The target is a short-chain dehydrogenase/reductase (SDR) from Micrococcales.

Target sequence: MASKRDVLRGRVAVVTGSTRGLGFAMARLLGHQGAAVVLASRSDVDVAAAVEALHAEGIAASGRSCDTGELADVEALRDEALRRGRLDIWVNNAGVSGVFGPTASTPVDDFTRVVRTNILGTFHGSRVALPVFLGQGRGDLVNVYGQGDQGPVALQNAYASSSVGSASSPRRCGWRPGAPASGCMA

Starting binder: SFRRIRFVDDDDDDLSADIVIRSFGGIRVINVDLDSDDEDDDDKEDDLEEMAEKYLERIIIKRAERD

The two are predicted to dock like this:
Amino acid sequence: MASKRDVLRGRVAVVTGSTRGLGFAMARLLGHQGAAVVLASRSDVDVAAAVEALHAEGIAASGRSCDTGELADVEALRDEALRRGRLDIWVNNAGVSGVFGPTASTPVDDFTRVVRTNILGTFHGSRVALPVFLGQGRGDLVNVYGQGDQGPVALQNAYASSSVGSASSPRRCGWRPGAPASGCMA
Amino acid sequence: SFRRIRFVDDDDDDLSADIVIRSFGGIRVINVDLDSDDEDDDDKEDDLEEMAEKYLERIIIKRAERD
Repeated sequence: MASKRDVLRGRVAVVTGSTRGLGFAMARLLGHQGAAVVLASRSDVDVAAAVEALHAEGIAASGRSCDTGELADVEALRDEALRRGRLDIWVNNAGVSGVFGPTASTPVDDFTRVVRTNILGTFHGSRVALPVFLGQGRGDLVNVYGQGDQGPVALQNAYASSSVGSASSPRRCGWRPGAPASGCMA
Repeated sequence: SFRRIRFVDDDDDDLSADIVIRSFGGIRVINVDLDSDDEDDDDKEDDLEEMAEKYLERIIIKRAERD
């Protein structure tokens, strides 16, 4: 029976990085308000477990494995949501922590993984969701930053090279991860 | 249109969230910065999740209730 508190009934939400922690909590909250939720993470096993957990709470849920650094995976995730009829909310939450420190000693694979997931992944989500929202005339794109050492700090390390200056501030560049220059920044 | 909302934990000055909402007709772009100061704090994971749930409820869910 539909609840009077199903304020998101009939809406479809995608949350990346949503099989644990903050992303799962956000997907669960949206689902409890009536949204159908599409979960995503890099692990098929974690996705299946998270979907079953939401089903046990009466939430309409599906999911698929997705590397947000791969545009094709993010396109497939959008298409999964659209098979439910519409896309209303897209949450760019996937992110990874990396080792940050002087550029000369920053592990290259960690830096690359952070850039692919935190920066490129957010751009991919925005890039596939915004055209759908434009065609619908409605939609919410949510970009979550600051879950540990995220993309702006990684970019500052590359820029600062051997300089010590004030590059430690995560807010020194005006650009934020995943935001297209035209759409996501004031 | 443009809105800025700041969430600050009254009990802990190290915990805050800055939310910037840009609206273009029926489309909203909502940027949530959960780690707005320079302090490294791995102990904040549960607090950040709680704050994110609060902002999601306030920004998305409460507005849907008004529609």

All structures here are modeled, and every effect on binding is a prediction drawn from them, not a measurement.

Round 1 changes the binder by Arg22Phe/Ile27Glu/Val32Phe/Asp37Tyr, and predicted binding is greatly reduced. The variant has no reliable placement on the target. Ile27 had rested against target Phe133, Leu134 and Arg138, while Val32 made backbone hydrogen bonds to target Asn143 and Tyr145. A charge on that largely hydrophobic patch is a plausible cause, though any of the four changes could contribute. The starting binder remains the working design.

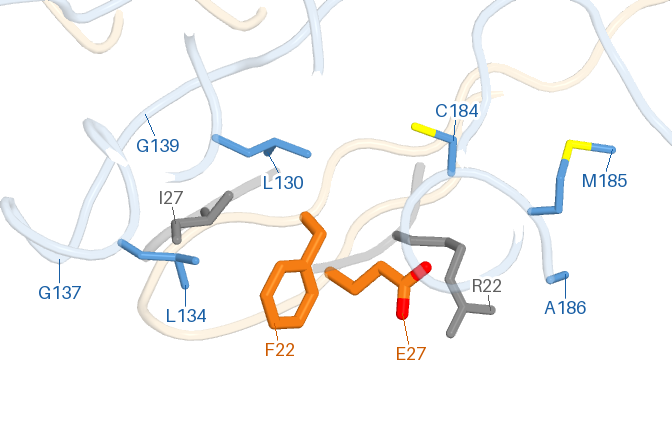
Ile27Glu and Arg22Phe, overlaid on the earlier pose, with old side chains gray, new ones orange and target residues, including Leu130, Leu134 and Gly139, blue. These views use one predicted model apiece and draw its polar contacts as dashes; the text counts only contacts that most of the models share.

Round 2 tries Arg28Met/Asp33Trp/Asp35Tyr/Asp38Glu, which leaves predicted binding essentially unchanged. Met28 keeps the backbone bonds to target Gly139 and Leu141, but the salt bridges from positions 28 and 33 to target Asp140 and Arg176 disappear. In a shifted pose, Trp33 lies against target Tyr145 and Ser168 through Pro170, and Tyr35 hydrogen-bonds to Ser169 and Arg171. Gains and losses may cancel, and the changes are dropped.

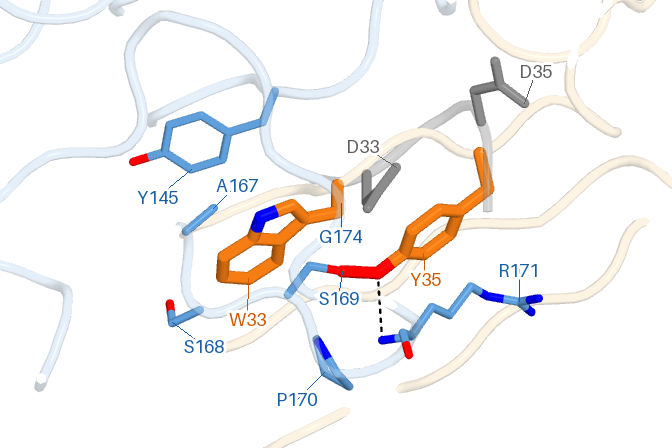
Asp33Trp and Asp35Tyr with target Tyr145, Ser169, Pro170 and Arg171.

In round 3, Glu39Pro/Arg63Lys improves predicted binding. Neither the loop position 39 nor the helix position 63 touches the target consistently, before or after. The binder settles differently, perhaps because proline restricts the loop, but the contacts do not explain the gain. This becomes the working design.

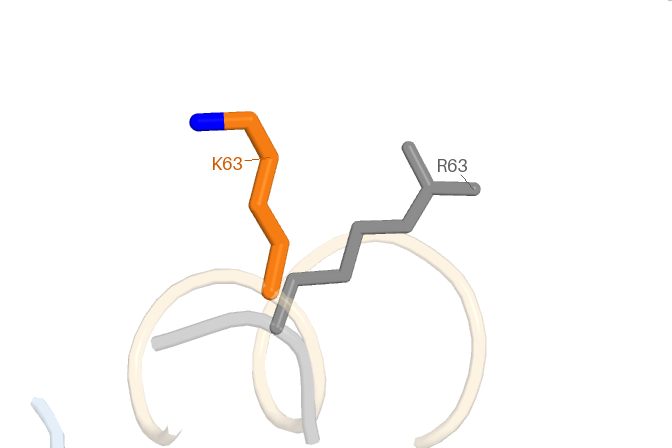
Arg63Lys, with no target residue near enough to show.

Round 4 introduces Val32Phe/Leu34Phe, and predicted binding is reduced. Both residues sit on the binder's third strand, which pairs with a target strand, and both keep their backbone hydrogen bonds. The pose moves, however, and Phe34 loses the contacts leucine made with target Val144 and Gln147. Two aromatic rings may be too bulky here, and neither is kept.

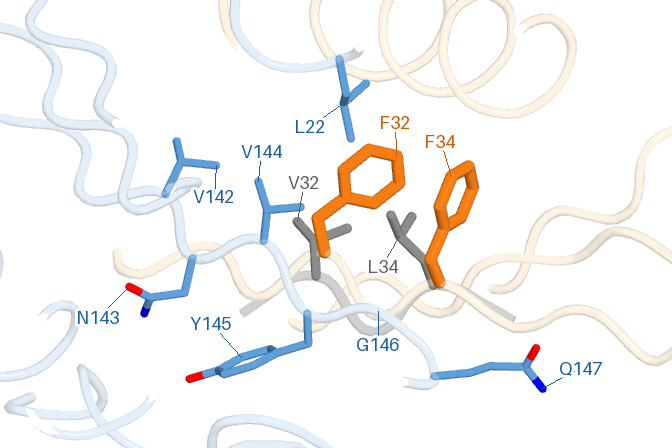
Val32Phe and Leu34Phe beside target Val142 through Gln147 and Leu22.

With Gly26Pro/Asn31Glu/Leu34Ile/Tyr55Met in round 5, predicted binding stays about level. Pro26 adds contact with target Gly137 and Arg138, Glu31 preserves the hydrogen bond to target Asn143, and Met55 takes over tyrosine's contact with target Met26. Ile34 gives up target Val144 and Gln147, but binder Val32 now reaches Val144. The strand pairing survives, which may explain the tolerance. The working design stays as it is.

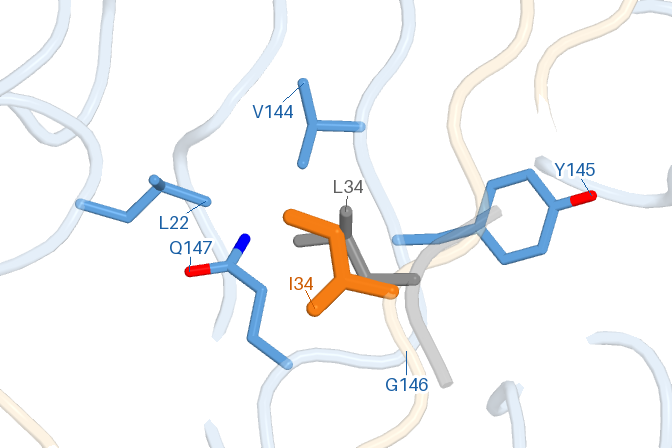
Leu34Ile with target Leu22, Val144, Tyr145 and Gln147.

Round 6, Phe24Asn/Leu48Ile, reduces predicted binding. In the binder's helix, Ile48 meets target Leu22 more fully than leucine did, but neighboring Glu49 loses target Ala25. Position 24 makes no lasting target contact in either form, so removing its ring might instead weaken the binder's own fold. The two effects cannot be separated, and the pair is discarded.

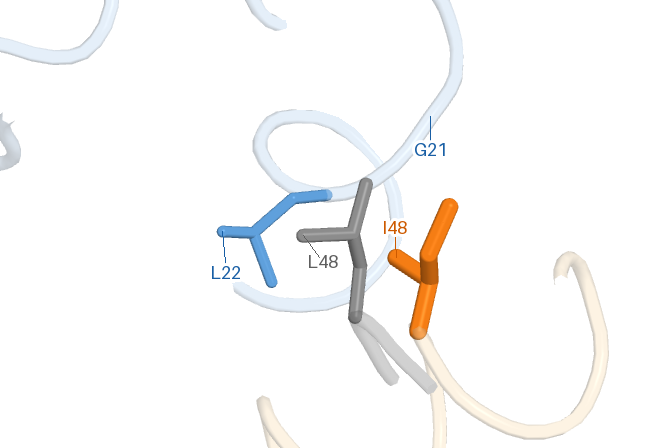
Leu48Ile next to target Gly21 and Leu22.

Round 7 makes Arg22Asn/Glu53His, with no appreciable change in predicted binding. Asn22 only grazes target Gly178, and His53 turns a faint contact with target Leu29 into a fuller one. These additions seem too peripheral to matter and are not carried forward.

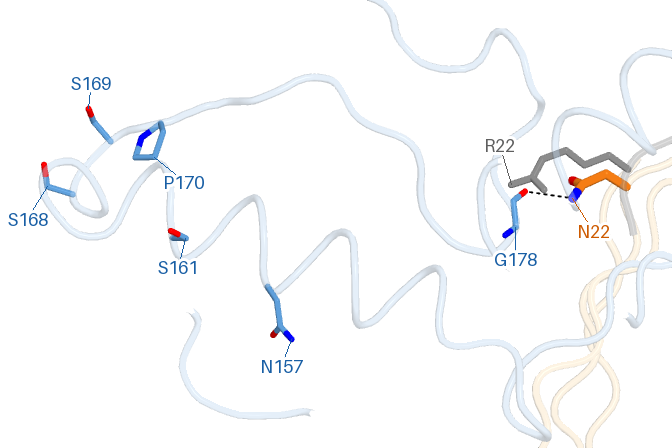
Arg22Asn with target residues including Ser168, Pro170 and Gly178.

Round 8 brings Leu34Ile/Ser36Val/Asp38Val/Glu49Ile, and predicted binding is improved. The pose adjusts, with Ile34 keeping its backbone bond to target Tyr145 and its contact with Gln147, though not Val144. Val36 adds a contact with target Gly148, while Val38 stays off the interface. Ile49 replaces a charged side chain against target Ala25, plausibly a better match for that nonpolar surface. No single change can take the credit, and all four enter the working design.

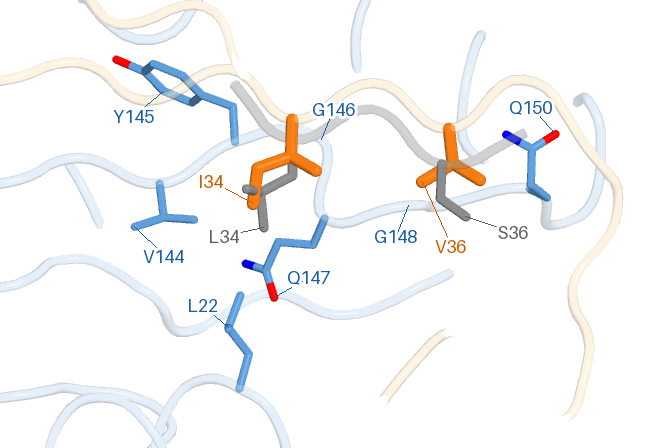
Leu34Ile and Ser36Val with target Tyr145, Gln147 and Gly148.

After Leu48Arg/Leu56Gln in round 9, predicted binding is sharply reduced. Binder Leu56 had lain against target Met26 and Leu29, whereas glutamine sits against Leu22 and Met26 in a displaced pose. Arg48 only brushes target Gly146 and Gln147, the latter a firm contact for leucine. Binder Tyr55 and Ile60 lose contacts too, suggesting that polar side chains unsettle this hydrophobic helix face. Both leucines stay.

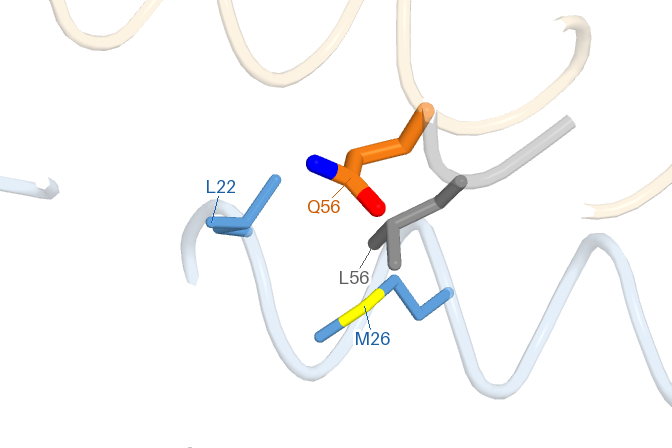
Leu56Gln with target Leu22 and Met26, the old binder overlaid on the new pose.

Round 10 tests Asp40Phe/Glu53Asp, and predicted binding is practically unchanged. Phe40 hardly reaches target Asp149 from its loop, and Asp53 touches target Leu29 as glutamate did. With so little altered at the interface, the result is unsurprising, and the pair is set aside.

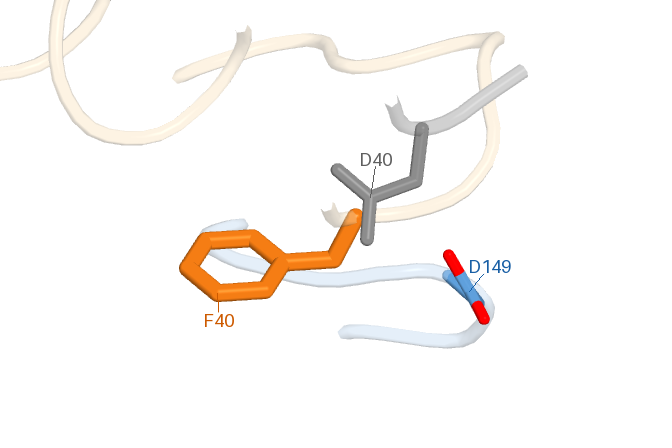
Asp40Phe near target Asp149.

In round 11, Asp37Asn/Asp40Met gives improved predicted binding. Neither loop position holds a target contact before or after, although binder Leu48 now rests against target Leu22. Removing two negative charges from an acidic stretch may help the adjoining helix settle, but any such effect is indirect. Both changes join the working design.

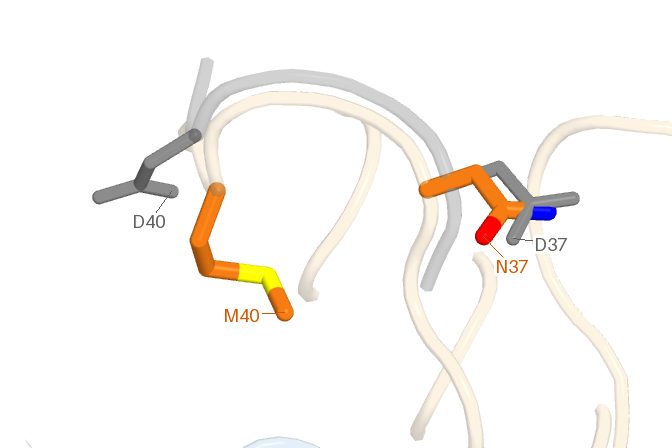
Asp37Asn and Asp40Met, the old binder overlaid on the new pose, with no target residue near enough to show.

Round 12 applies Glu45Asp/Leu48Tyr, and predicted binding is reduced. The shorter Asp45 loses a faint contact with target Gly21, and Tyr48 only skims target Leu22, where leucine sat snugly. The ring may fit poorly, and a new contact between binder Leu56 and target Leu30 in the shifted pose apparently does not compensate. The variant is dropped.

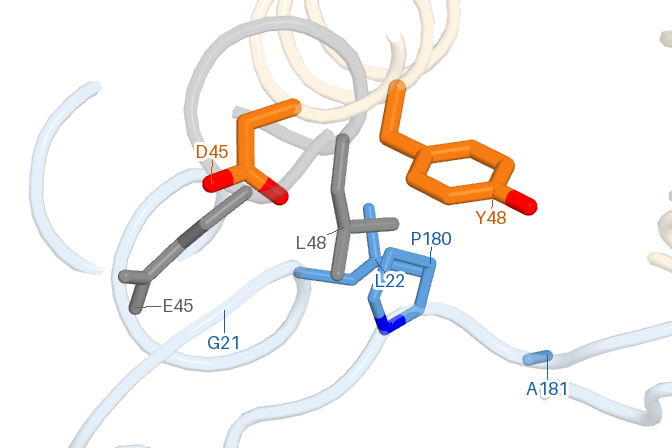
Glu45Asp and Leu48Tyr with target Gly21, Leu22, Pro180 and Ala181.

Arg28Gln/Leu48Val, in round 13, leaves predicted binding about the same. Gln28 keeps its backbone bonds and replaces the salt bridge to target Asp140 with a hydrogen bond, while binder Lys63 forms a salt bridge to that aspartate. Val48 still contacts target Leu22. Arginine thus appears dispensable at position 28, but the working design is retained.

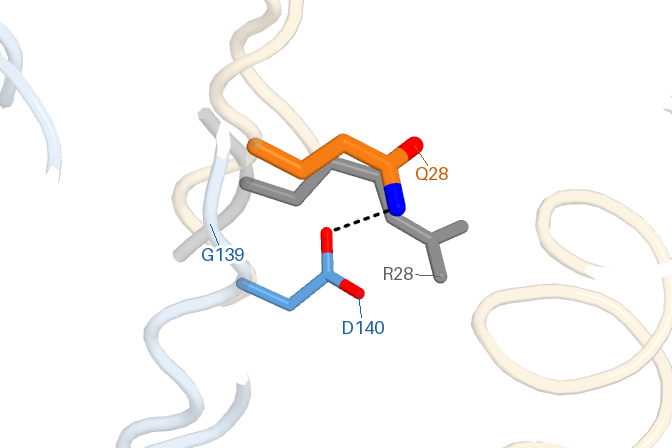
Arg28Gln with target Gly139 and Asp140.

Round 14 combines Arg22Met/Arg28Phe/Leu48Ala/Leu56Met, and predicted binding is reduced. Phe28 keeps only its backbone bonds, with binder Lys63 again pairing with target Asp140, and Met22 makes no regular contact. Ala48 scarcely reaches target Leu22, Met56 trades target Leu29 for Leu30, and binder Glu53 also loses Leu29. Since earlier variants tolerated losing Arg28, looser helix packing is the likelier explanation. None of these changes is kept.

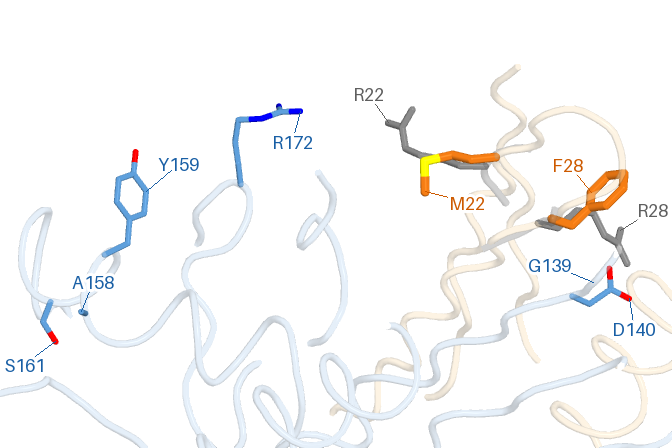
Arg28Phe and Arg22Met with target residues including Gly139, Asp140 and Tyr159.

In round 15, Asn31Ser/Val32His leaves predicted binding greatly reduced. Ser31 loses the hydrogen bond to target Asn143 and most of the contact with Tyr145. His32 keeps its backbone bonds but not valine's contact with target Val144. The pose shifts, and binder Tyr55 and Ile60 lose target Met26 and Leu8, respectively. Like phenylalanine, histidine may be too large for position 32, though the serine could share the blame. The pair is rejected.

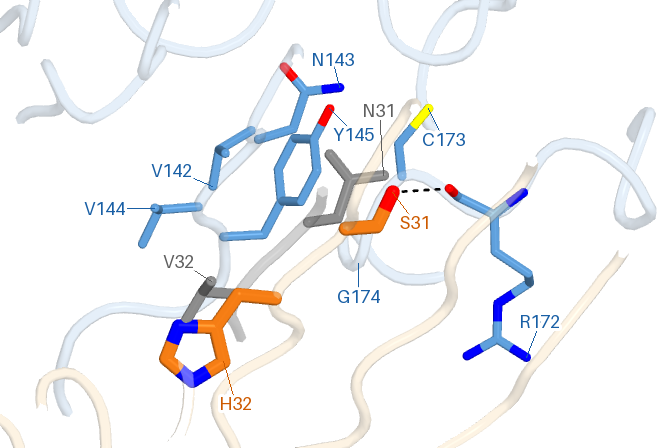
Asn31Ser and Val32His with target residues including Val142 through Tyr145.

Round 16 makes Ile60Asn/Asp67Phe, and predicted binding is reduced by a wide margin. Binder Ile60 had nestled against target Leu8 and Asp140, but asparagine only grazes Gln33. Binder Ile61 loses target Leu29 and Gln33, and Glu65 loses target Val7. Asp67 had just a faint contact with target Arg11, so losing the hydrophobic anchor at position 60 is the more plausible cause. The working design stands.

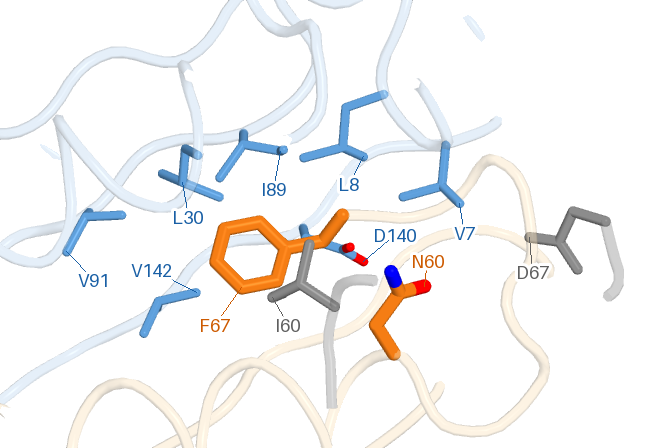
Ile60Asn and Asp67Phe with target residues including Val7, Leu8, Ile89 and Asp140.

With Asn31Gln/Asp35Arg in round 17, predicted binding holds roughly steady. Gln31 loses the hydrogen bond to target Asn143 but stays against Tyr145, and Arg35 gains a contact with target Gln147. Either that hydrogen bond matters little or the new contact offsets it. The changes are not adopted.

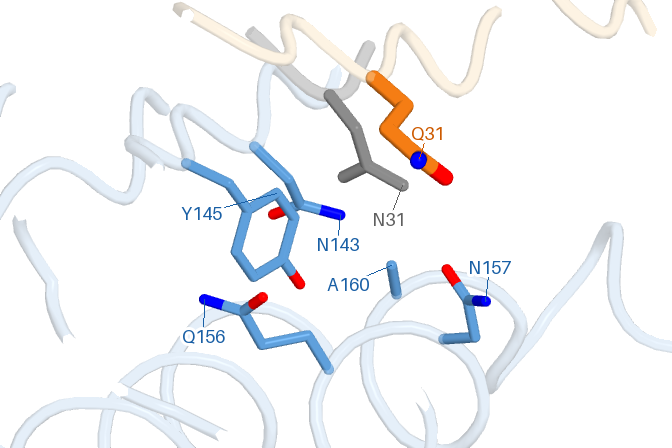
Asn31Gln with target Asn143, Tyr145, Gln156 and Asn157.

Round 18 tries Phe2Tyr/Asn31Asp, and predicted binding is effectively unchanged. Position 2 remains free of stable target contact, while Asp31 reproduces asparagine's hydrogen bond to target Asn143 and its contact with Tyr145. A negative charge seems acceptable here, but the working design is kept.

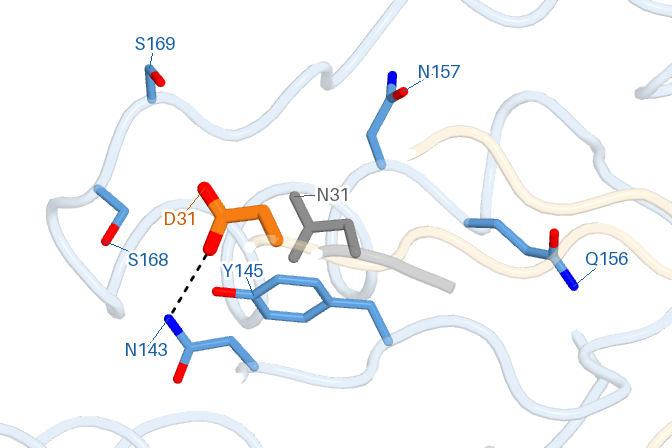
Asn31Asp with target Asn143, Tyr145, Ser168 and Ser169.

The best design overall is the one from round 11, carrying Leu34Ile/Ser36Val/Asp37Asn/Asp38Val/Glu39Pro/Asp40Met/Glu49Ile/Arg63Lys. Its predicted binding is greatly improved over the start, and its interface is modeled with confidence.

Final binder: SFRRIRFVDDDDDDLSADIVIRSFGGIRVINVDIDVNVPMDDDKEDDLIEMAEKYLERIIIKKAERD

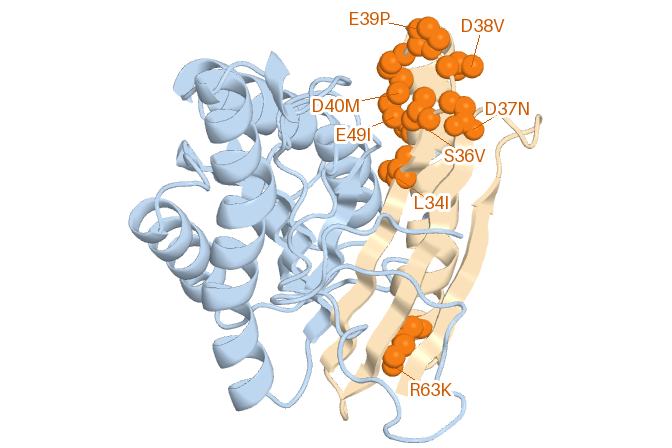
The final complex, with the target pale blue, the binder pale orange and side chains that differ from the start as orange spheres.

The predictions favor a binder that pairs residues 26 to 34 with target Gly139 through Tyr145 by backbone hydrogen bonds. Along that stretch, they favor hydrophobic Ile27 against target Phe133 and Leu134, Val29 and Ile30 against Leu141 and Val142, a compact valine at 32, and isoleucine or leucine at 34. Position 28 tolerates methionine or glutamine. Position 31 accepts asparagine, aspartate, glutamate or glutamine, all of which stay against target Tyr145.

On the binder's helix, the predictions favor aliphatic side chains: Leu48 against target Leu22, Ile49 against Ala25, Leu56 against Met26 and Leu29, Ile60 against Leu8, and Ile61 against Leu29. Valine is tolerated at 48, although the isoleucine variant fares worse. Every gain also removes acidic residues from the loop at 37 to 40, but not every such removal helps.

The predictions argue against rings at 32, phenylalanine at 34, arginine, tyrosine or alanine at 48, and polar or charged residues at 27, 56 and 60. Each of these appears only alongside other changes, so its individual cost remains an inference.